Designing an antibody against a GIY-YIG domain protein

The target is a GIY-YIG domain-containing protein from the Microgenomates group.

Target sequence: MSWYLYITRCADGSLYTGITKNLVRRIREHNTDNKLGAKSLRYRRPVALAYYESFATQSEAARREKSIKRWTRKYKLKLIEGFILKNSC

Starting antibody Fv, numbered sequentially along each chain: VH: QVQLEQSGAEVKKPGSSVKVSCKASGPTSTVNIVSWVRQAPGQGLEWMGRIIPKKGKTNYAQKFQGRVTFTADKSTATSYMELRSLKSEDTAVYYCARQGDDSVILGLDVWGLGTTVTVSS VL: DIVMTQSPLSLPVIPGEPASISCRSSQSLKLSKDLSGLDWYLQKPGQSPQLLIYLSSLHASGVPDRFSGSGSGTDFTLTISRVEAEDVGVYYCLQDAQKPPSTFGGGTKLEIK

Folding the sequences together gives this model.
């Protein structure tokens, strides 16, 4: 059973980092559900999935989340770039 | 917002070549993957290949291998598709489409309007 | 090359009724437990294709909630809960698995009856 760290890109171009067990459900919640979605994303919709990593445990995903949240926007964009280019080769 | 501007319609004779341009306008991008897709009259979409301009890498569908070349000019944000040894079966609308332009969307989210290429004797 | 098979080829519908379009791949498109490398596109009459669904289930920007993508592995469905007149056109699936080439399905023409 996998946990995910993920990054979304919001309508205003900002980046949001989170963790979940289910990417599709969570992205839909952020886009459509004012109770279950993150409050900070309510006015930045739509959000789109830009990046994910799989982990075996919630603790591993949470550690990665804390690390990435401290990164500059430039570093997060480099992470996303590497992910997109790797999947394209 | 990125837009893709394609060169105008072309009429070609069999055996000749065509080169279609696709210029991106809007913010400059660190990631840009350009795909080429064609559609013959009354037919479905056909993936021709893609180019990753930053890496200079191309992937072509086997049907076009050896007949098609994709290039890109980063200074003008323009990609090119050249199809050689044209046959009547190459009559189609040729689209460029983009993936991953600072974009978080992994699908082909921006499309050009298409370039009609007619191959007739 | 991964073969993509769409059905039906033509789908006449009455406005307000649901529609379902099937896409099957010759190989698994699974990327994770939640995501598969399968997109859905709509080409309205006289227009360029537009992205509706990416990674099997995620909505592209501006896509109405009446569209949903489901399925995993080799079997995928695009569902329109209530067809509107503006939904007319040809629907294509595209596999974008990790290895080129990508391949389109043959298309499903949705029309108002």
């Amino acid at each position: 059973m996998s946990w995910y760290l993920y990054i979304t890109r919001c309508a205003d171009g900002s980046l949001y980092t989170g963790i979940t067990k289910n990417l599709v459900r969570r992205i839909r919640e952020h886009n459509t559900d004012n109770k279950l979605g993150a409050k900070s994303l309510r006015y930045r919709r739509p959000v789109a999935l830009a990046y994910y990593e799989s982990f075996a445990t919630q603790s591993e995903a949470a550690r990665r989340e804390k690390s990435i949240k401290r990164w500059t926007r430039k570093y997060k964009l480099k992470l996303i770039e590497g992910f997109i280019l790797k999947n394209s080769c | 917002q990125v837009q893709l501007e394609q060169s105008g319609a072309e009429v070609k004779k069999p055996g000749s070549s065509v080169k279609v341009s696709c210029k991106a306008s809007g913010p400059t991008s660190t990631v840009n993957i350009v795909s080429w897709v064609r559609q013959a009259p009354g037919q479905g979409l056909e993936w021709m290949g893609r180019i990753i301009p930053k890496k200079g890498k191309t992937n072509y569908a086997q049907k076009f291998q050896g007949r098609v070349t994709f290039t890109a000019d980063k200074s003008t944000a323009t990609s090119y598709m050249e199809l050689r040894s044209l046959k009547s079966e190459d009559t189609a609308v040729y689209y460029c489409a983009r993936q991953g332009d600072d974009s978080v969307i992994l699908g082909l989210d921006v499309w050009g309007l298409g370039t009609t290429v007619t191959v007739s004797s | 090359d991964i073969v993509m098979t769409q059905s039906p080829l033509s789908l006449p519908v009455i406005p307000g009724e649901p529609a379902s379009i099937s896409c099957r791949s010759s190989q698994s498109l699974k990327l994770s437990k939640d995501l598969s490398g399968l997109d859905w596109y709509l080409q309205k009459p006289g227009q360029s294709p537009q992205l509706l669904i990416y990674l099997s289930s995620l909505h592209a920007s501006g896509v109405p909630d009446r569209f949903s993508g489901s399925g995993s592995g080799t079997d995928f469905t695009l569902t329109i809960s209530r067809v509107e007149a503006e939904d007319v056109g040809v629907y294509y699936c595209l596999q974008d698995a990790q290895k080129p080439p990508s391949t389109f399905g043959g298309g499903t023409k949705l029309e108002i009856k």

Nothing here was tested at the bench, so all structures and effects on binding are a model's predictions.

Q: Heavy-chain K54 forms a salt bridge with target E81, and light-chain L31 grazes target Y52. What comes of heavy-chain K54→Y / light-chain L31→F?

A: Predicted affinity decreases sharply, and the mutant cannot be placed reliably. Tyrosine lacks the charge to pair with E81, which may contribute. The starting design remains the baseline.

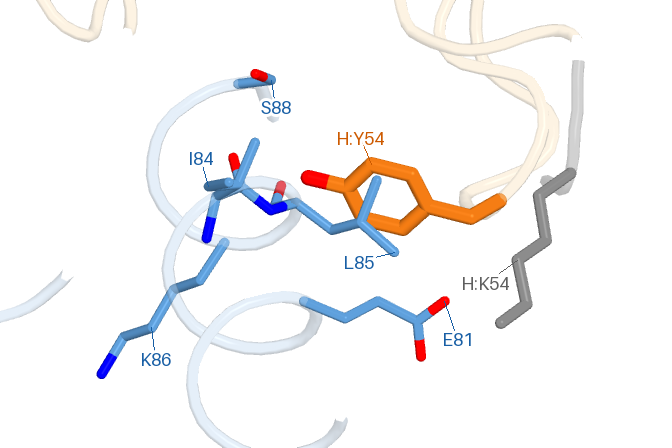
Heavy-chain K54→Y is overlaid on the earlier pose near target E81 and L85, with the old side chain gray, the new one orange and target residues blue. Here and below, any dashes link polar atoms that lie close in one sampled model; the description keeps to bonds found in a majority of the models.

Q: Heavy-chain R50 hydrogen-bonds to the backbone of target S88, while heavy-chain V104 rests on target R9 and A48. How does R50→T / V104→Y fare?

A: It is expected to be a much weaker binder and is dropped. No dependable pose emerges, but threonine may fall short of the backbone, and tyrosine may crowd its site.

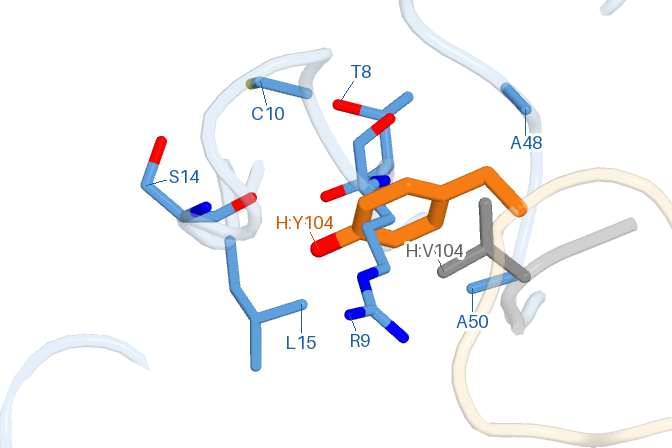
Heavy-chain V104→Y is overlaid on the earlier pose near target R9 and A48.

Q: Light-chain K33 lies against target Y4 and hydrogen-bonds to it and to the backbones of S2 and K21. What if heavy-chain V104, beside target R9 and A48, changes with it, in heavy-chain V104→P / light-chain K33→D?

A: The pair is expected to hurt, so the baseline stays. The pose is uncertain. Aspartate cannot donate lysine's side-chain hydrogen bonds, and proline may distort CDR-H3.

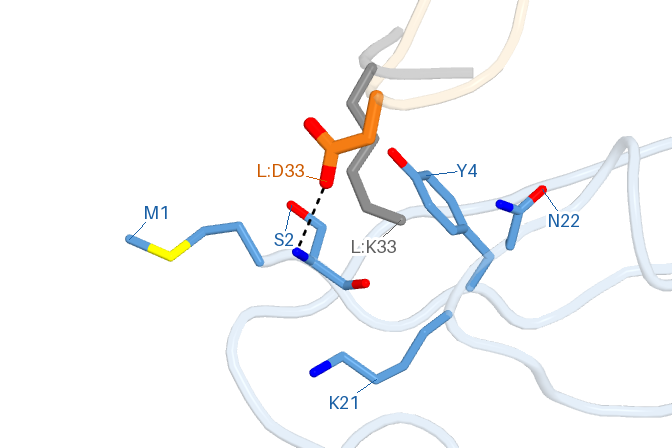
Light-chain K33→D is shown with target S2, Y4 and K21.

Q: In CDR-H3, heavy-chain S103 brushes target R9 and I84, next to V104 on target R9 and A48. What does S103→R / V104→A do?

A: It is predicted to strengthen binding and becomes the baseline. R103 only grazes target L77, and A104 lightly meets L49, A50, I80 and I84, while light-chain K33 loses its bond to target S2. These contacts explain little, though a small residue at 104 may let the loop settle.

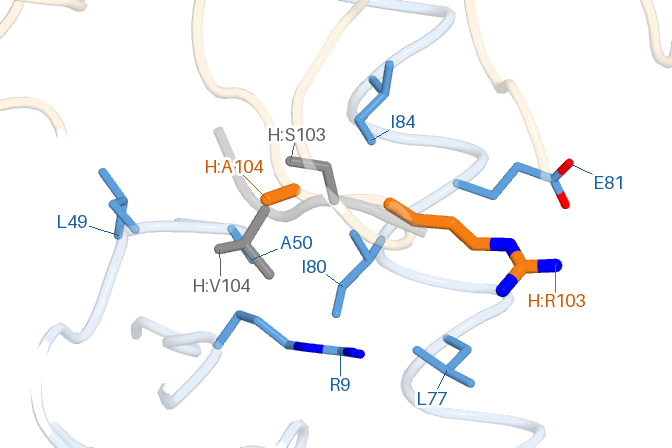
Heavy-chain S103→R / V104→A is shown with target R9, A50, L77 and I84.

Q: Heavy-chain S29 has no lasting contact, heavy-chain D102 leans on target R9, and light-chain S32 hydrogen-bonds to target Y4 and touches Y52. Where does heavy-chain S29→F / D102→S / light-chain S32→N lead?

A: Predicted affinity increases greatly, and all three changes carry forward. F29 in CDR-H1 nestles against target R9, L15, L77 and I80. S102 lets go of the target, and N32 keeps the bond to Y4. Covering a largely hydrophobic patch with a ring is the likeliest gain, though that change is not tested alone.

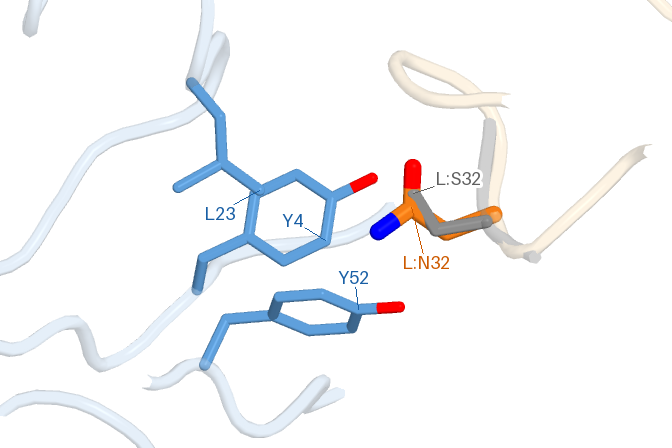
Light-chain S32→N is shown with target Y4 and Y52.

Q: On the heavy chain, V31 contacts target E81, I84 and L85, K54 pairs with E81, and L106 sits on F83 and I84. What follows from the conservative set V31→I / K54→R / L106→I?

A: The mutant is inferior by the score and is set aside. R54 preserves the salt bridge, but I31 retains only E81, and I106 moves to target A48. Heavy-chain F29 also leaves target L15, L77 and I80. Side-chain shape seems to matter along this helix, beyond hydrophobicity alone.

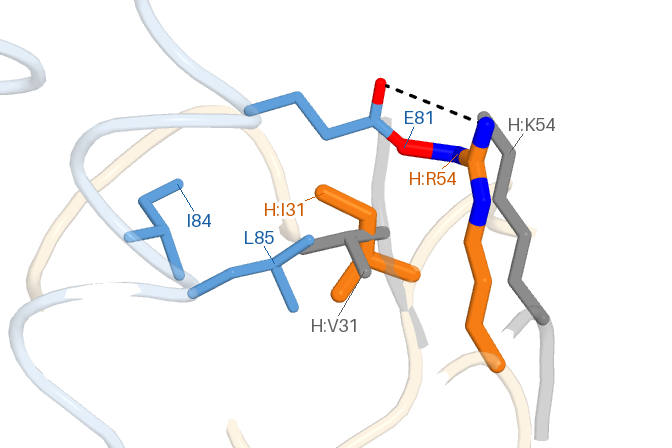
Heavy-chain V31→I / K54→R is shown with target E81, I84 and L85.

Q: Heavy-chain F29 covers target R9, L15, L77 and I80, whereas heavy-chain A104 just reaches target A48. How does F29→M / A104→I compare?

A: It is predicted to weaken binding and is not kept. I104 gains target A50, I80 and I84, but neighbouring heavy-chain I105 loses A50, and M29 finds no stable contact. The new packing apparently cannot replace the ring.

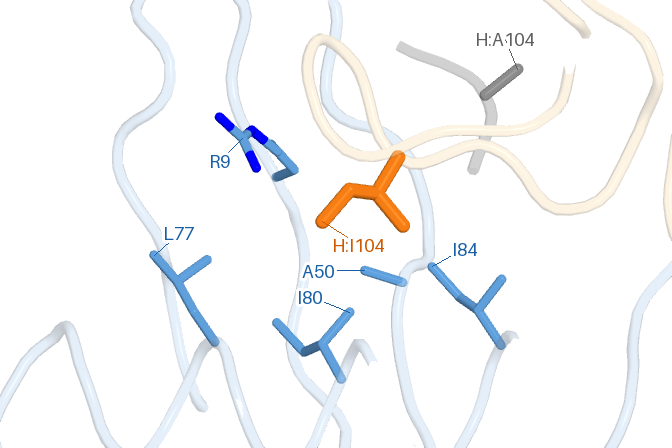
Heavy-chain A104→I is shown near target A50, I80 and I84, with the old binder overlaid on the new pose.

Q: Heavy-chain R50 bonds to the backbone of target S88. Light-chain N32 bonds to target Y4, and light-chain D34 touches Y4 and N22 while bonding to the L23 backbone. What happens with heavy-chain R50→L / light-chain N32→S / D34→Y?

A: This is expected to hurt badly, and the baseline holds. No trustworthy pose is found. Serine at 32 bonded to Y4 earlier, so suspicion falls more on losing the arginine and aspartate.

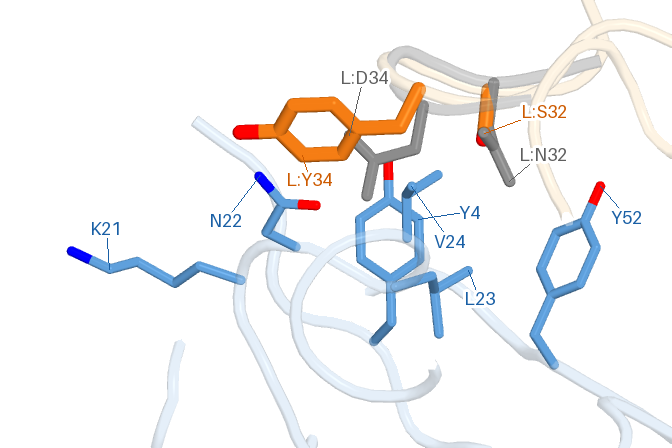
Light-chain N32→S / D34→Y is shown with target Y4, N22 and L23.

Q: In CDR-L1, light-chain K33 contacts target S2 and Y4 and bonds to the K21 backbone, while D34 engages target Y4, N22 and L23. What is the effect of K33→D / D34→E?

A: Predicted affinity decreases, so neither change stays. E34 hydrogen-bonds to target N22 and the L23 and V24 backbones, and light-chain H59 gains a bond to target R28. However, D33 only skims the target, light-chain N32 loses its bond to Y4, and light-chain L35 leaves L23. The loop's weakened hold around Y4 probably outweighs the new bonds.

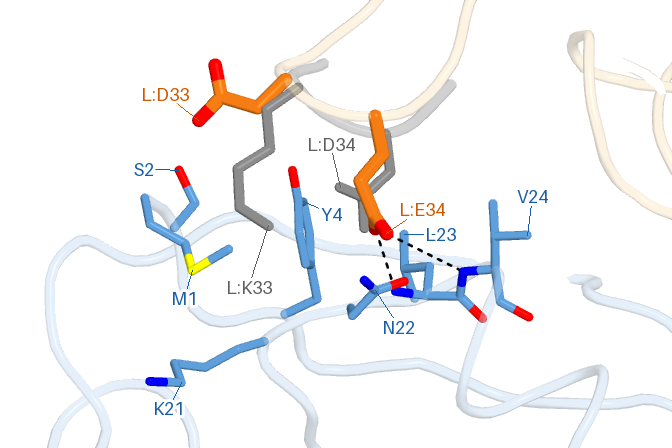
Light-chain K33→D / D34→E is shown with target Y4, K21, N22 and L23.

Q: In CDR-L2, light-chain L55 grazes target L49, and L58 fits against target V24, I27 and L49. What about L55→V / L58→I?

A: The result is expected to be a weaker binder and is discarded. I58 keeps the same partners, V55 loses touch, and heavy-chain F29 slips off target L15. Branching nearer the backbone may alter the fit, but the contacts give no clear cause.

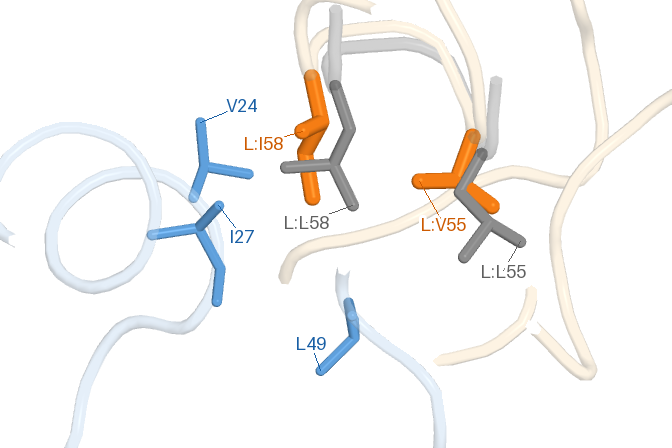
Light-chain L55→V / L58→I is shown with target V24, I27 and L49.

Q: Light-chain L31 brushes target Y52, and light-chain L58 occupies the target's V24, I27 and L49 patch. How do two rings do, in L31→F / L58→F?

A: They are predicted to weaken binding greatly, leaving the baseline in place. F31 still only brushes Y52, while F58 adds target L23 and light-chain D34 gains a bond to Y4. Heavy-chain F29 loses target L15 and I80, and heavy-chain I52 loses L85. Added light-chain bulk may tilt the whole antibody.

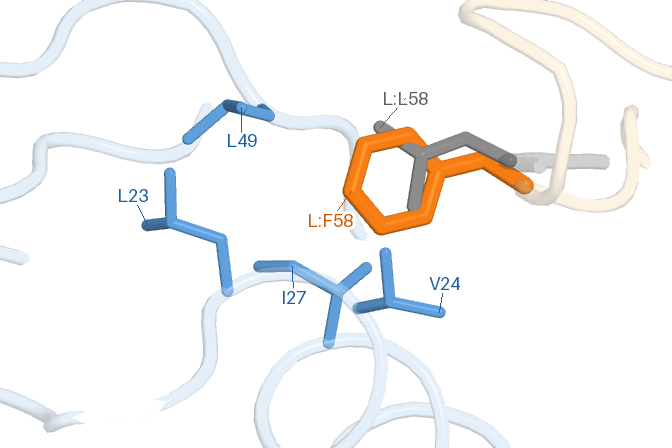
Light-chain L58→F is shown with target L23, V24, I27 and L49.

Q: Heavy-chain R103 scarcely reaches target A48, and light-chain D96 in CDR-L3 is just in touch with target N87. What does heavy-chain R103→T / light-chain D96→N bring?

A: It is superior by the score and takes over as the baseline. T103 remains peripheral, but N96 rests on target C89 and hydrogen-bonds to its backbone. Heavy-chain L106 gains target N87, and light-chain N32 switches its bond from Y4 to Y52. A neutral amide plausibly suits the target's acidic C-terminus better than aspartate does.

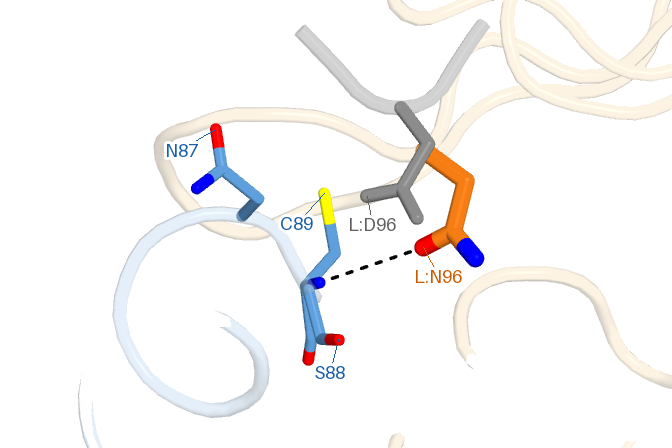
Light-chain D96→N is shown with target N87, S88 and C89.

Q: Light-chain L31 now skims target Y52 and N87, with L58 still on target V24, I27 and L49. How does L31→F / L58→Y turn out?

A: It is far inferior by the score and is rejected. F31 settles on N87, and Y58 adds bonds to the target's L23 and V24 backbones. Yet heavy-chain F29 loses target L77, and heavy-chain I105 loses A50 and I84. Local gains seem to cost packing elsewhere.

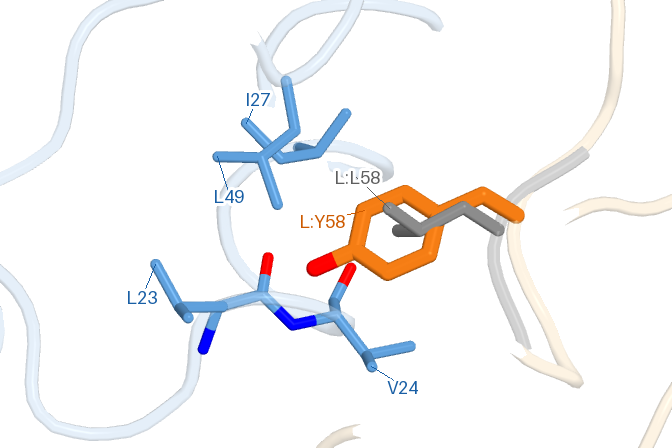
Light-chain L58→Y is shown with target L23, V24, I27 and L49.

Q: On the light chain, N32 contacts target Y4 and bonds to Y52, L35 lies on L23 and Y52, and S57 meets V24. What results from N32→R / L35→Y / S57→D?

A: A steep decrease in predicted affinity rules it out. Without a credible pose the cause is unclear, though larger residues may crowd Y52, and aspartate is a poor partner for valine.

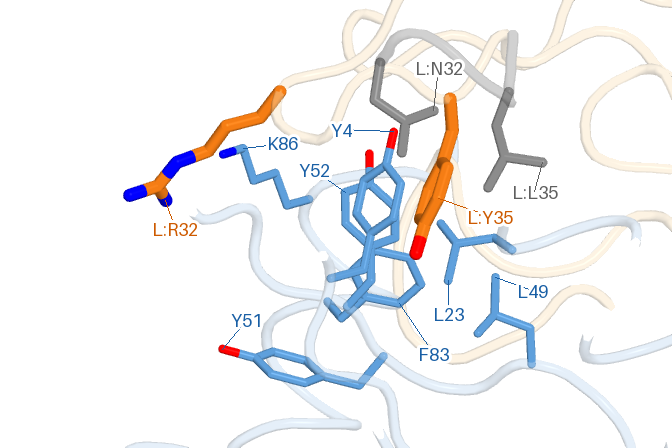
Light-chain N32→R / L35→Y is overlaid on the earlier pose near target Y4, L23 and Y52.

Q: Heavy-chain I105 sits against target R9, A50 and I84, light-chain L58 against V24, I27 and L49, and light-chain S61 against P46. What comes of heavy-chain I105→F / light-chain L58→Y / S61→N?

A: The changes are expected to hurt severely and are not adopted. F105 shifts to target Y52 and F83, Y58 bonds to the L23 backbone, and N61 nearly leaves P46. Heavy-chain L106 loses target F83 and I84, and light-chain S57 loses V24. The rings probably displace neighbours that already fit.

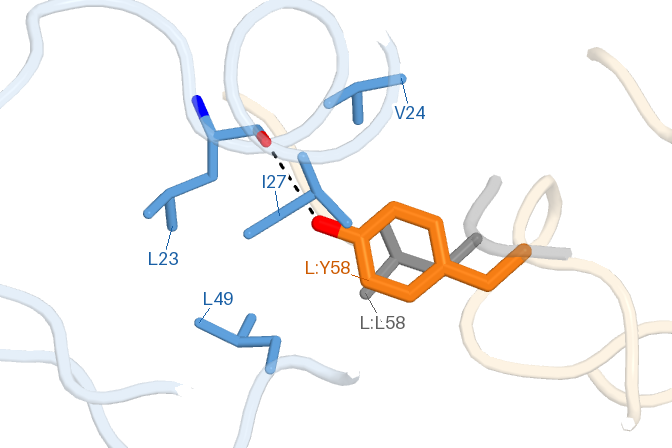
Light-chain L58→Y is shown with target L23, V24, I27 and L49.

The best design carries heavy-chain S29→F / D102→S / S103→T / V104→A and light-chain S32→N / D96→N. It is expected to be a much stronger binder than the start, and its interface is predicted with confidence.

Final sequence: VH: QVQLEQSGAEVKKPGSSVKVSCKASGPTFTVNIVSWVRQAPGQGLEWMGRIIPKKGKTNYAQKFQGRVTFTADKSTATSYMELRSLKSEDTAVYYCARQGDSTAILGLDVWGLGTTVTVSS VL: DIVMTQSPLSLPVIPGEPASISCRSSQSLKLNKDLSGLDWYLQKPGQSPQLLIYLSSLHASGVPDRFSGSGSGTDFTLTISRVEAEDVGVYYCLQNAQKPPSTFGGGTKLEIK

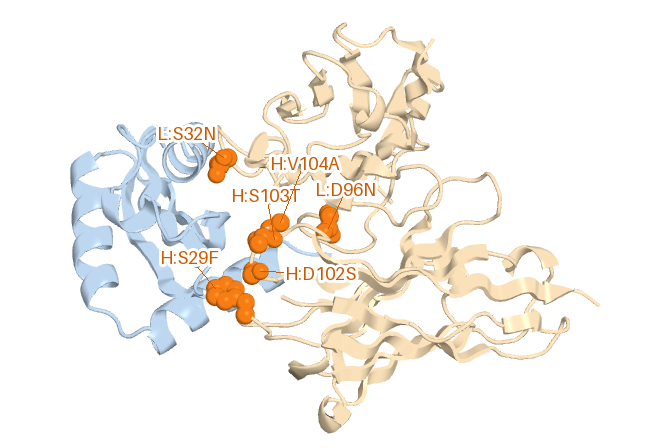
The final complex has the target in pale blue, the binder in pale orange and the changed side chains as orange spheres.

Since changes always came in groups, lessons about single positions are inferences. On the heavy chain, the predictions favor an aromatic ring at 29 against target R9, L15, L77 and I80, and a small residue at 104. They favor aliphatic V31, I105 and L106 around target I84, with a positive charge at 54 for E81. The target's C89 backbone takes hydrogen bonds from heavy-chain R50 and light-chain N96.

On the light chain, they favor polar N32, K33 and D34 around target Y4, with bonds to Y52 and the K21 and L23 backbones. Leucine suits 35, against target L23 and Y52, and 58, against V24, I27 and L49. They disfavor rings at light-chain 31 and 58, an acid at light-chain 33, and new contacts gained at the expense of heavy-chain packing.